# Side-chain swaps in a nanobody against Listeria Gp15

The target is Gp15, from Listeria: MAADEFMYDANEVQTVRDGVTLFGFGDGDMVKGSRDSNRAEAKVDAQGFGTMSKNNNSLGTVTVTISASSPCYPQLVKDAKAGKIAPLWVHHKKEFFGGTKAFIEKDPDVSYGKESGQRDFVFKILDYDHDFNS

The starting nanobody, numbered sequentially rather than by an antibody scheme, is: QVQLQESGGGVVGPGGSLRLACAFSGRISRILEVAWFRQTPGEERDFVAAIRMKSGLKSYGDFVEGRFTITRDNAKNTVNLQMNFLKPEDTADYYCAADVKLSSGETEVYWGQGTQVTVSS

Predicted starting complex, target first:
């Protein structure tokens, strides 16, 4: 199995918002990141000749899911209300993604049950980057 | 479930040292991450330090500036915060918090009662 070869441990993922490591993620991958647009587009003209054009749109999206009981949750709600733009970086070993200009685009849905529940924050990243540290 | 008890707070002069301990009892195998926070009157709790219980990965708040060290002692079921070169602005209530996996698969953060640190000039 390919997954057995990677030795993945969700406990080694860290998410940093405005210089503060977020706490209360639990056991699992509660963070996802993606570039909103393709890096490049291919076209084939009427003669069958292919070309490539680069897309410089650096928008990305990072979804962060934390426990409602996390001490970080109230601050993220304040950030969302203020429209705060600040760094958001996700690291696993040498891999990282995120950016320096991140704001919360979508507040989490709020619910209560037997347990406090989870809260999903959707960040829009103006300068999305995904790379490895050298 | 999981109970946390802080100890080691007290009064110390500037430049002094204190060692805080967070002791766990209950279903301690479900603890995923432990953190220290501090709170001064009229302010919100500030992140001090955290340690991932499985990997040992540590993180610190910017104001720590290398002065504090978080460690775990699995034999004693504690997480300790060694605080050196203390300043009057480190005066606060210090709380430990544990992020705990529940049987539902979700997680929940549990807190201790806190321990007071006073750095008097």
């Amino acid at each position: 199995m390919a997954a057995d070869e990677f030795m993945y441990d969700a406990n080694e993922v860290q998410t940093v918002r405005d210089g503060v490591t977020l706490f209360g993620f639990g056991d699992g991958d509660m963070v996802k990141g993606s570039r909103d647009s393709n890096r490049a587009e291919a076209k084939v003209d009427a003669q069958g000749f292919g070309t490539m054009s680069k897309n410089n749109n650096s928008l990305g999206t990072v979804t962060v899911t934390i426990s409602a009981s996390s001490p970080c949750y109230p601050q993220l709600v304040k950030d969302a209300k203020a429209g705060k733009i600040a760094p958001l970086w996700v690291h696993h070993k040498k891999e990282f993604f995120g950016g320096t200009k991140a704001f919360i685009e979508k507040d989490p849905d709020v619910s209560y049950g037997k347990e406090s529940g989870q809260r999903d924050f959707v960040f829009k990243i103006l300068d999305y980057d995904h790379d490895f540290n050298s | 479930q999981v109970q946390l008890q802080e100890s080691g707070g007290g009064v110390v002069g500037p430049g002094g040292s204190l060692r805080l301990a967070c002791a766990f009892s209950g279903r301690i195998s479900r603890i995923l991450e432990v953190a220290w926070f501090r709170q001064t009157p009229g302010e919100e709790r500030d992140f001090v330090a955290a340690i991932r219980m499985k990997s040992g990965l540590k993180s610190y708040g910017d104001f720590v500036e290398g002065r504090f060290t978080i460690t775990r002692d699995n034999a004693k079921n504690t997480v300790n915060l060694q605080m050196n070169f203390l300043k009057p602005e480190d005066t606060a209530d210090y709380y430990c918090a544990a992020d705990v996996k529940l049987s539902s698969g979700e997680t929940e953060v549990y807190w201790g009662q806190g321990t007071q640190v006073t750095v008097s000039s």

All structures and outcomes here are computed predictions, not measurements from an assay.

1. The first round swaps the binder's arginine 52 to glycine, serine 55 to threonine and serine 104 to glycine. Predicted binding is far worse than that of the starting design, which remains the running best. Originally, Arg52 in CDR2 hydrogen-bonds to the backbone of target Asn11 and Val13, Ser55 bonds to that same asparagine, and Ser104 in CDR3 bonds to target Glu115. Glycine cannot make such side-chain bonds, a plausible cost, but the variant has no reliable pose to inspect.

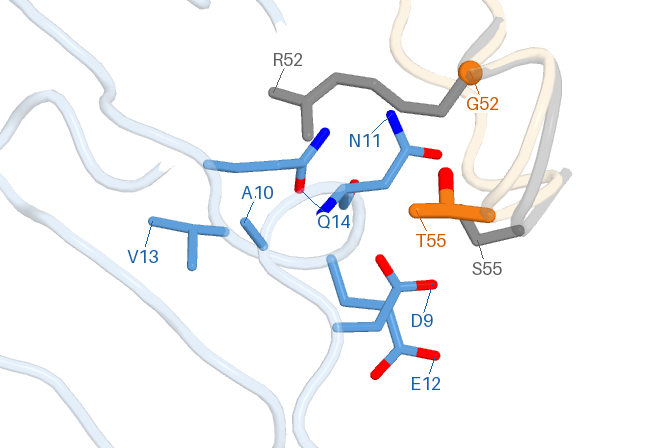
Arginine 52 to glycine and serine 55 to threonine, laid onto the earlier pose near target Asn11 and Val13, with old side chains gray, new ones orange and target residues blue. Here and below, any dashes link polar atoms that lie close in one sampled model; the text goes by what most predictions agree on, which may be fewer bonds.

2. Swapping arginine 52 to glycine, serine 59 to aspartate and aspartate 99 to methionine appears highly unfavorable to predicted binding. In the running best, Ser59 rests on target Thr21, while Asp99 in CDR3 lies against target Phe23 and Gly24 and hydrogen-bonds to the backbone of Phe25 and Gly26. Methionine cannot replace those polar bonds, and the arginine is gone again. The complex is too uncertain to apportion blame.

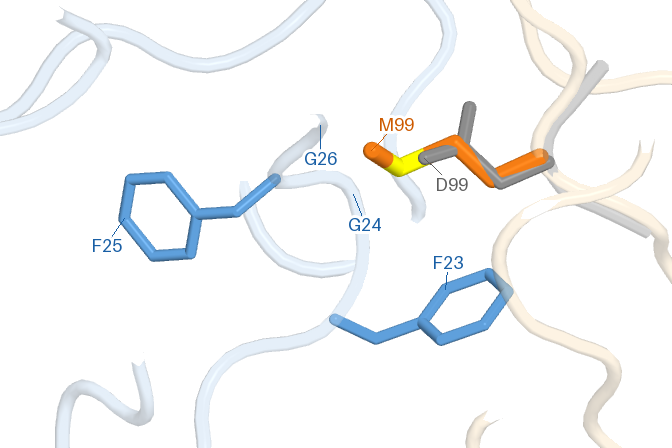
Aspartate 99 to methionine, with target Phe23 through Gly26.

3. Valine 34 to serine, alanine 35 to phenylalanine and serine 55 to asparagine together sharply reduce predicted affinity. In CDR1, Val34 only grazes target Phe23, whereas Ala35 sits against it. A second ring may not fit where a methyl group did, although no dependable pose confirms a clash.

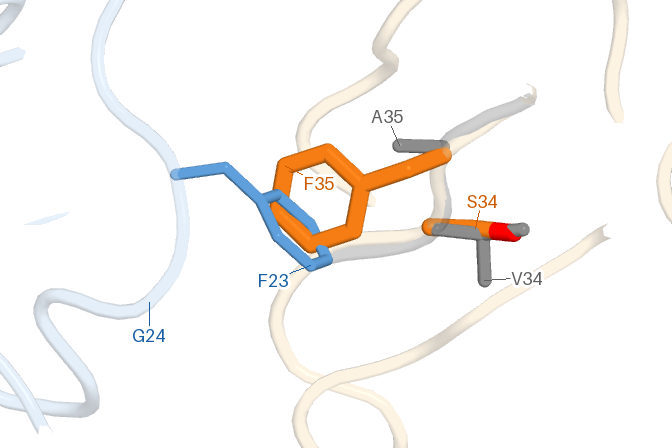
Valine 34 to serine and alanine 35 to phenylalanine, laid onto the earlier pose beside target Phe23 and Gly24.

4. Next come arginine 52 to lysine, lysine 54 to phenylalanine and valine 109 to threonine. The computed verdict is a large loss, with no clear placement of the binder. Lys54 ordinarily lies against target Asp9 and Asn11, polar company for a phenylalanine. Val109 in CDR3 nestles against target Phe23, Ser69 and Pro71, where threonine would bring a hydroxyl between two nonpolar rings. Either mismatch could contribute.

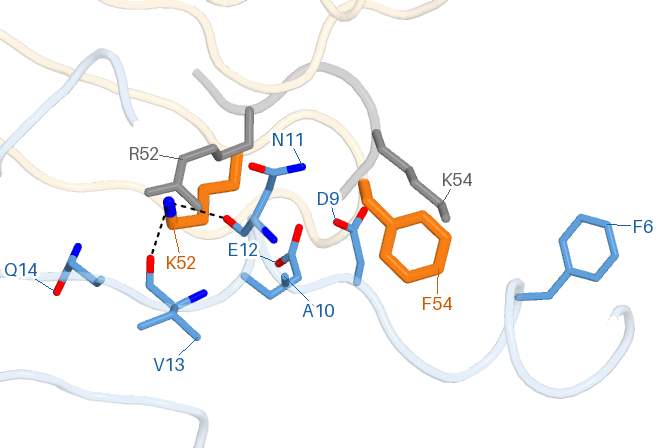
Arginine 52 to lysine and lysine 54 to phenylalanine, with target Asp9 through Gln14.

5. For aspartate 99 to tryptophan, glutamate 106 to tyrosine and threonine 107 to tyrosine, the predicted outcome is a steep decline. In the running best, Glu106 touches target Gln118, and Thr107 rests on target Gly26 while its backbone bonds to target Ser67. Three aromatic rings may overcrowd CDR3 where it runs close to the target, but the model settles on no convincing arrangement.

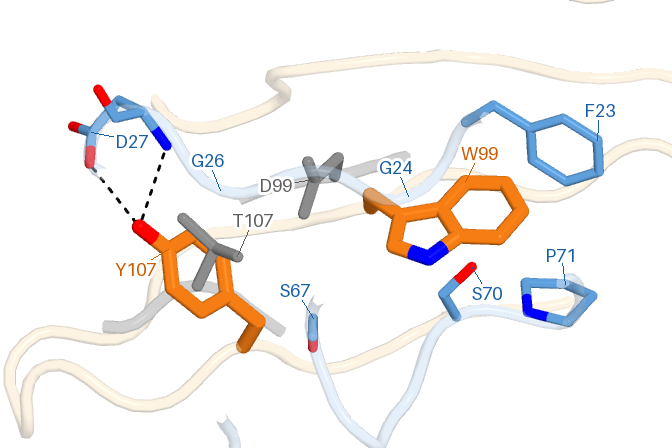
Aspartate 99 to tryptophan and threonine 107 to tyrosine, with target Phe23, Gly24, Gly26 and Ser67.

6. Binding after glutamate 106 to aspartate is predicted to be on par with the running best, so the swap is not kept. Both side chains touch target Gln118 and hold a negative charge near target Glu115. Shortening the acid evidently leaves that potential repulsion in place.

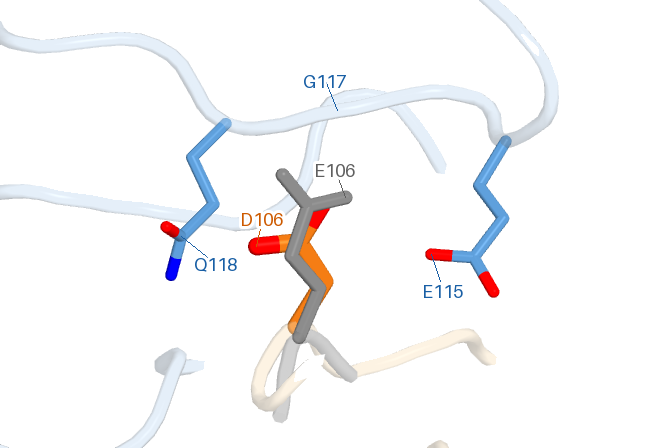
Glutamate 106 to aspartate, with target Glu115, Gly117 and Gln118.

7. Leucine 57 to tyrosine, leucine 102 to alanine and threonine 107 to glycine seem jointly inconsequential for predicted binding, and are set aside. Tyr57 in CDR2 keeps target Gln14 but leaves Glu12, and Ala102 no longer reaches target Glu115. Gly107 gives up target Gly26 yet keeps its backbone bond to Ser67, which needs no side chain. Some contacts with target Asn11 and Val20 also lapse. These losses may be minor or offset in ways the contacts do not show.

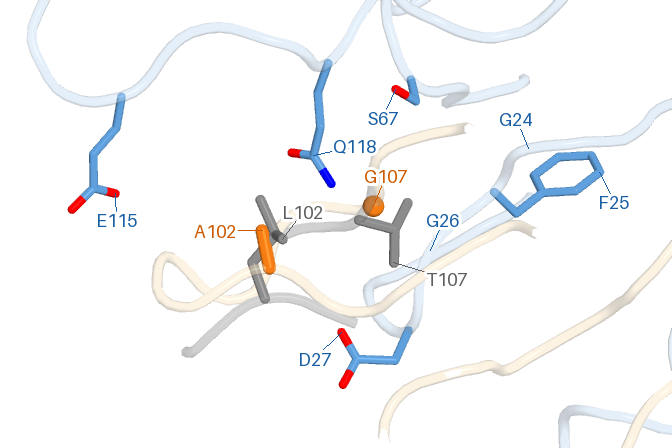
Leucine 102 to alanine and threonine 107 to glycine, with target Gly26, Ser67 and Glu115.

8. Valine 109 to phenylalanine, made alone, greatly reduces predicted affinity and leaves no trustworthy pose. Valine fits against target Phe23 and Pro71 while its backbone hydrogen-bonds to target Ser69. Phenylalanine is also hydrophobic, so size or shape is the likely problem: its ring may push the backbones apart.

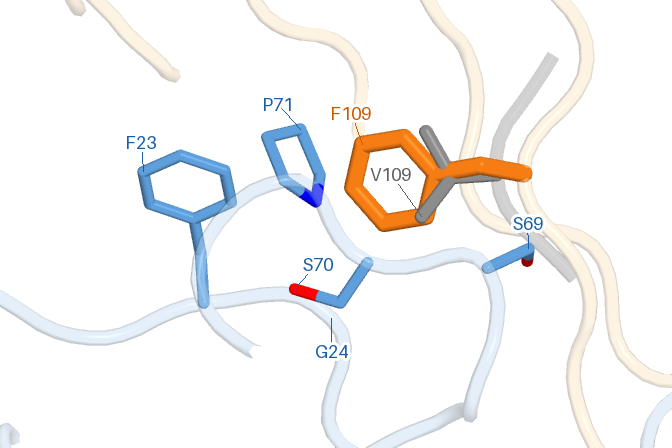
Valine 109 to phenylalanine, with target Phe23, Ser69 and Pro71.

9. This round combines arginine 52 to lysine, lysine 101 to arginine and glutamate 106 to aspartate. The computed verdict is a gain, and the variant becomes the running best. Lys52 keeps the backbone bond to target Asn11, drops that to Val13 and now touches Glu12. Arg101 in CDR3 preserves the salt bridge to target Asp27. The binder's Thr107 adds a backbone bond to target Gln118, while its Phe47 leaves target Val20. Since Asp106 was neutral alone, the basic swaps may matter more, but neither is isolated.

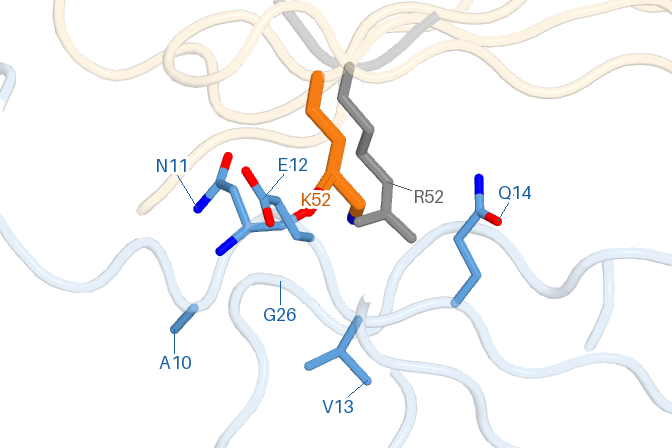
Arginine 52 to lysine, with target Ala10 through Gln14.

10. With alanine 35 to valine, aspartate 99 to tyrosine and aspartate 106 to asparagine, predicted engagement falls far below the running best. Asn106 removes the like charge near target Glu115, but the other swaps both add bulk beside target Phe23, and Tyr99 replaces an acid bonded to the backbone of target Gly26. Crowding is a reasonable guess, given that no credible complex emerges.

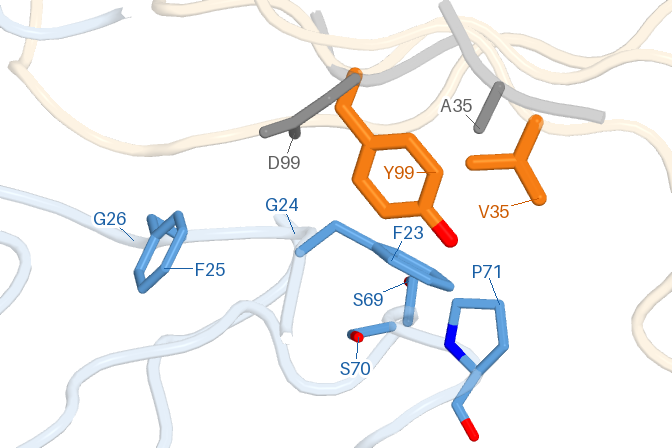
Alanine 35 to valine and aspartate 99 to tyrosine, with target Phe23 through Gly26.

11. Binding after aspartate 99 to asparagine, serine 104 to proline and glutamate 108 to histidine is predicted to be better, and all three are carried forward. Asn99 stays against target Phe23 and Gly24, moving its backbone partner from Gly26 to Phe25. Pro104 abandons the bond to target Glu115, and His108 trades a bond to target Ser116 for contact with Ser69. The pose shifts, taking the binder's Asp106 away from target Glu115. Shedding two acids may suit this acidic target, though no single swap can be credited.

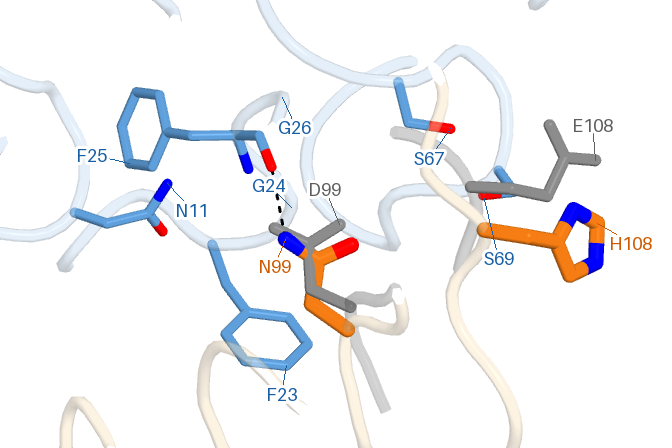
Aspartate 99 to asparagine and glutamate 108 to histidine, with target Phe23 through Gly26 and Ser69.

12. Serine 55 to threonine appears to make little difference to predicted binding and is not retained. In the shifted pose, Ser55 only brushes target Asn11, and threonine makes no lasting contact, so little seems to be at stake. New bonds from the binder's Ser59 to target Gln14 and its Gly105 to target Asp27 bring no evident benefit.

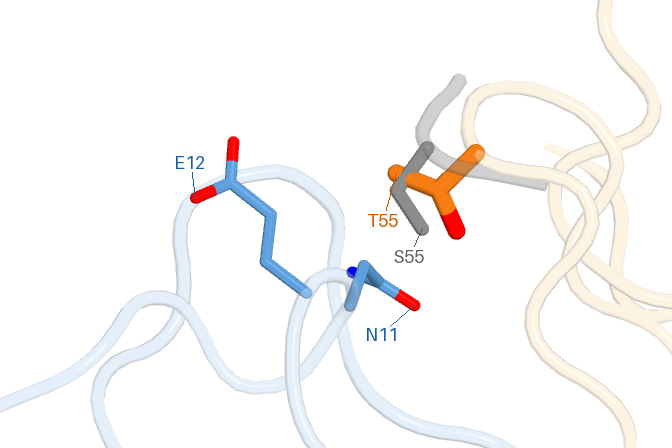
Serine 55 to threonine, with target Asn11 and Glu12.

13. Threonine 107 to serine enhances predicted affinity and gives a new running best. Threonine lay against target Gly26 and Asp27 and bonded to the backbone of Phe25. Serine gives these up, keeps its backbone bond to target Ser67 and adds one to Ser116. Meanwhile the binder's Glu33 gains bonds to the backbone of target Gly24 and Phe25, although Lys52 loses one to target Val13. Removing a methyl group may let the neighboring loops settle. Glycine here brought no gain in round 7, but it came with other swaps.

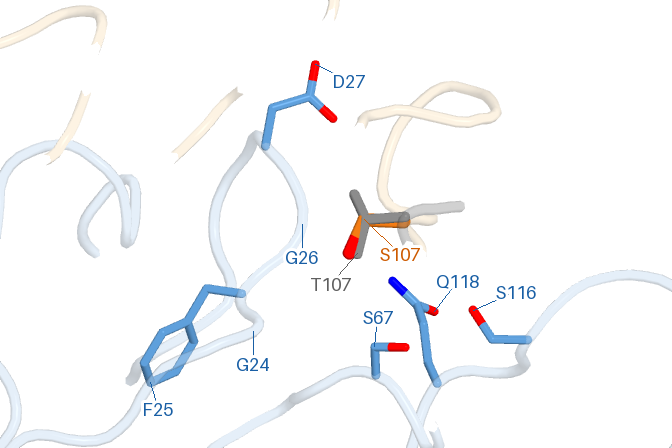
Threonine 107 to serine, with target Gly24 through Asp27, Ser67 and Ser116.

14. For serine 103 to aspartate, the computed verdict is neutral, and serine stays. Either residue at this CDR3 position scarcely reaches target Asp27, probably too distant for the new charge to matter. The binder's His108 picks up contact with target Glu115 without apparent effect.

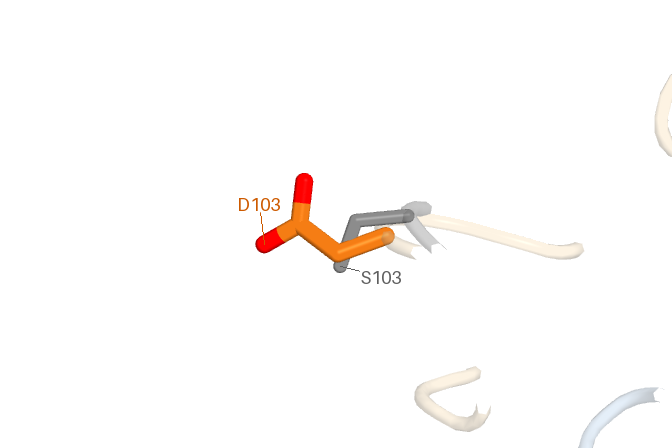
Serine 103 to aspartate, with no target residue near enough to be drawn.

15. The predicted outcome of lysine 52 to threonine is a loss, and lysine stays. In the running best, Lys52 lies along target Ala10 and Asn11 and hydrogen-bonds to the backbone of Ala10. Threonine only skims Asn11, and the binder's Gly105 also loses a bond to target Gln118. The position seems to need a long hydrogen-bond donor, as both lysine and arginine are.

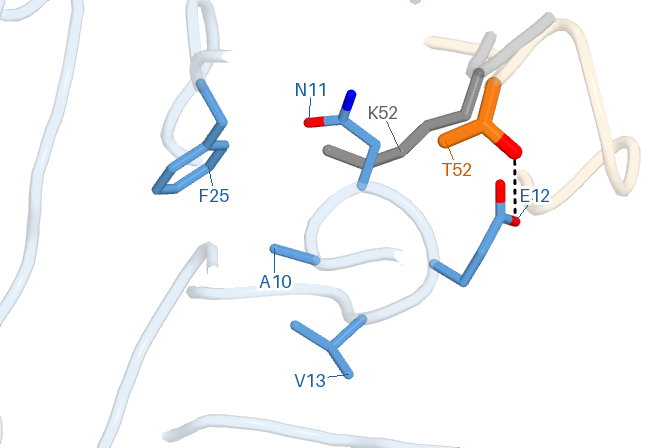
Lysine 52 to threonine, with target Ala10 through Val13.

16. Binding after serine 55 to threonine, alanine 98 to tyrosine and asparagine 99 to leucine is predicted to be worse than that of the running best. Thr55 exchanges a backbone bond to target Asn11 for contact with Glu12, and Tyr98, like alanine, hardly meets target Phe23. Leu99 covers target Phe23 through Phe25 but cannot make asparagine's hydrogen bond. The binder's Glu33 loses its bonds to that loop, and its Glu44 loses a salt bridge to target Lys78, despite a new bridge from Lys54 to target Asp9. Thr55 was neutral earlier, so suspicion falls on the CDR3 pair.

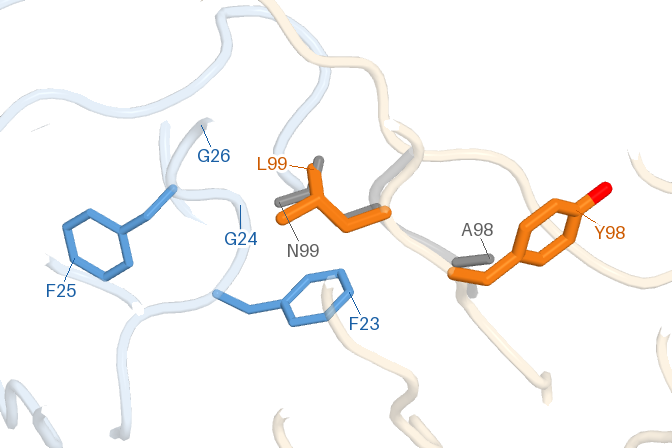
Alanine 98 to tyrosine and asparagine 99 to leucine, with target Phe23 through Gly26.

The best design overall comes from round 13, with a confidently modelled interface and far better predicted binding than the start. It carries Lys52, Asn99, Arg101, Pro104, Asp106, Ser107 and His108.

Its sequence is: QVQLQESGGGVVGPGGSLRLACAFSGRISRILEVAWFRQTPGEERDFVAAIKMKSGLKSYGDFVEGRFTITRDNAKNTVNLQMNFLKPEDTADYYCAANVRLSPGDSHVYWGQGTQVTVSS

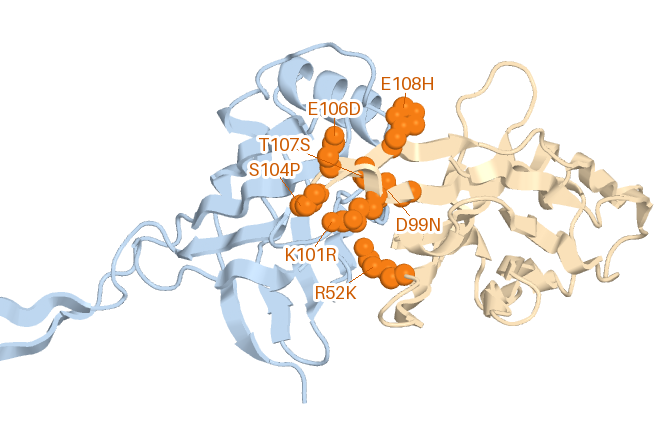
The final complex, with the target pale blue, the binder pale orange and the side chains that differ from the start as orange spheres.

Against Gp15, the predictions favor a close, compact fit around target Phe23 and Pro71. The binder's Ala35, Ala97 and Val109 meet the phenylalanine, while Val109 and framework Phe37 and Trp111 meet the proline. The backbone of target Gly24 and Phe25 is best served by polar partners, here Glu33 and Asn99. Serine is preferred to threonine at binder position 107, whose backbone, with that of Val109, bonds to target Ser67, Ser69 and Ser116. Around this core, the favored design has a long basic side chain at 52 reaching target Ala10 and Asn11, a positive charge at 101 for target Asp27, and Glu44 paired with target Lys78. Binder positions 55 and 103 tolerate the small changes tested alone.

The predictions argue most directly against an aromatic ring at binder position 109 and a short side chain at 52. They also discourage enlarging Ala35 or placing a large hydrophobic residue at 99, although those swaps were tested only in combination.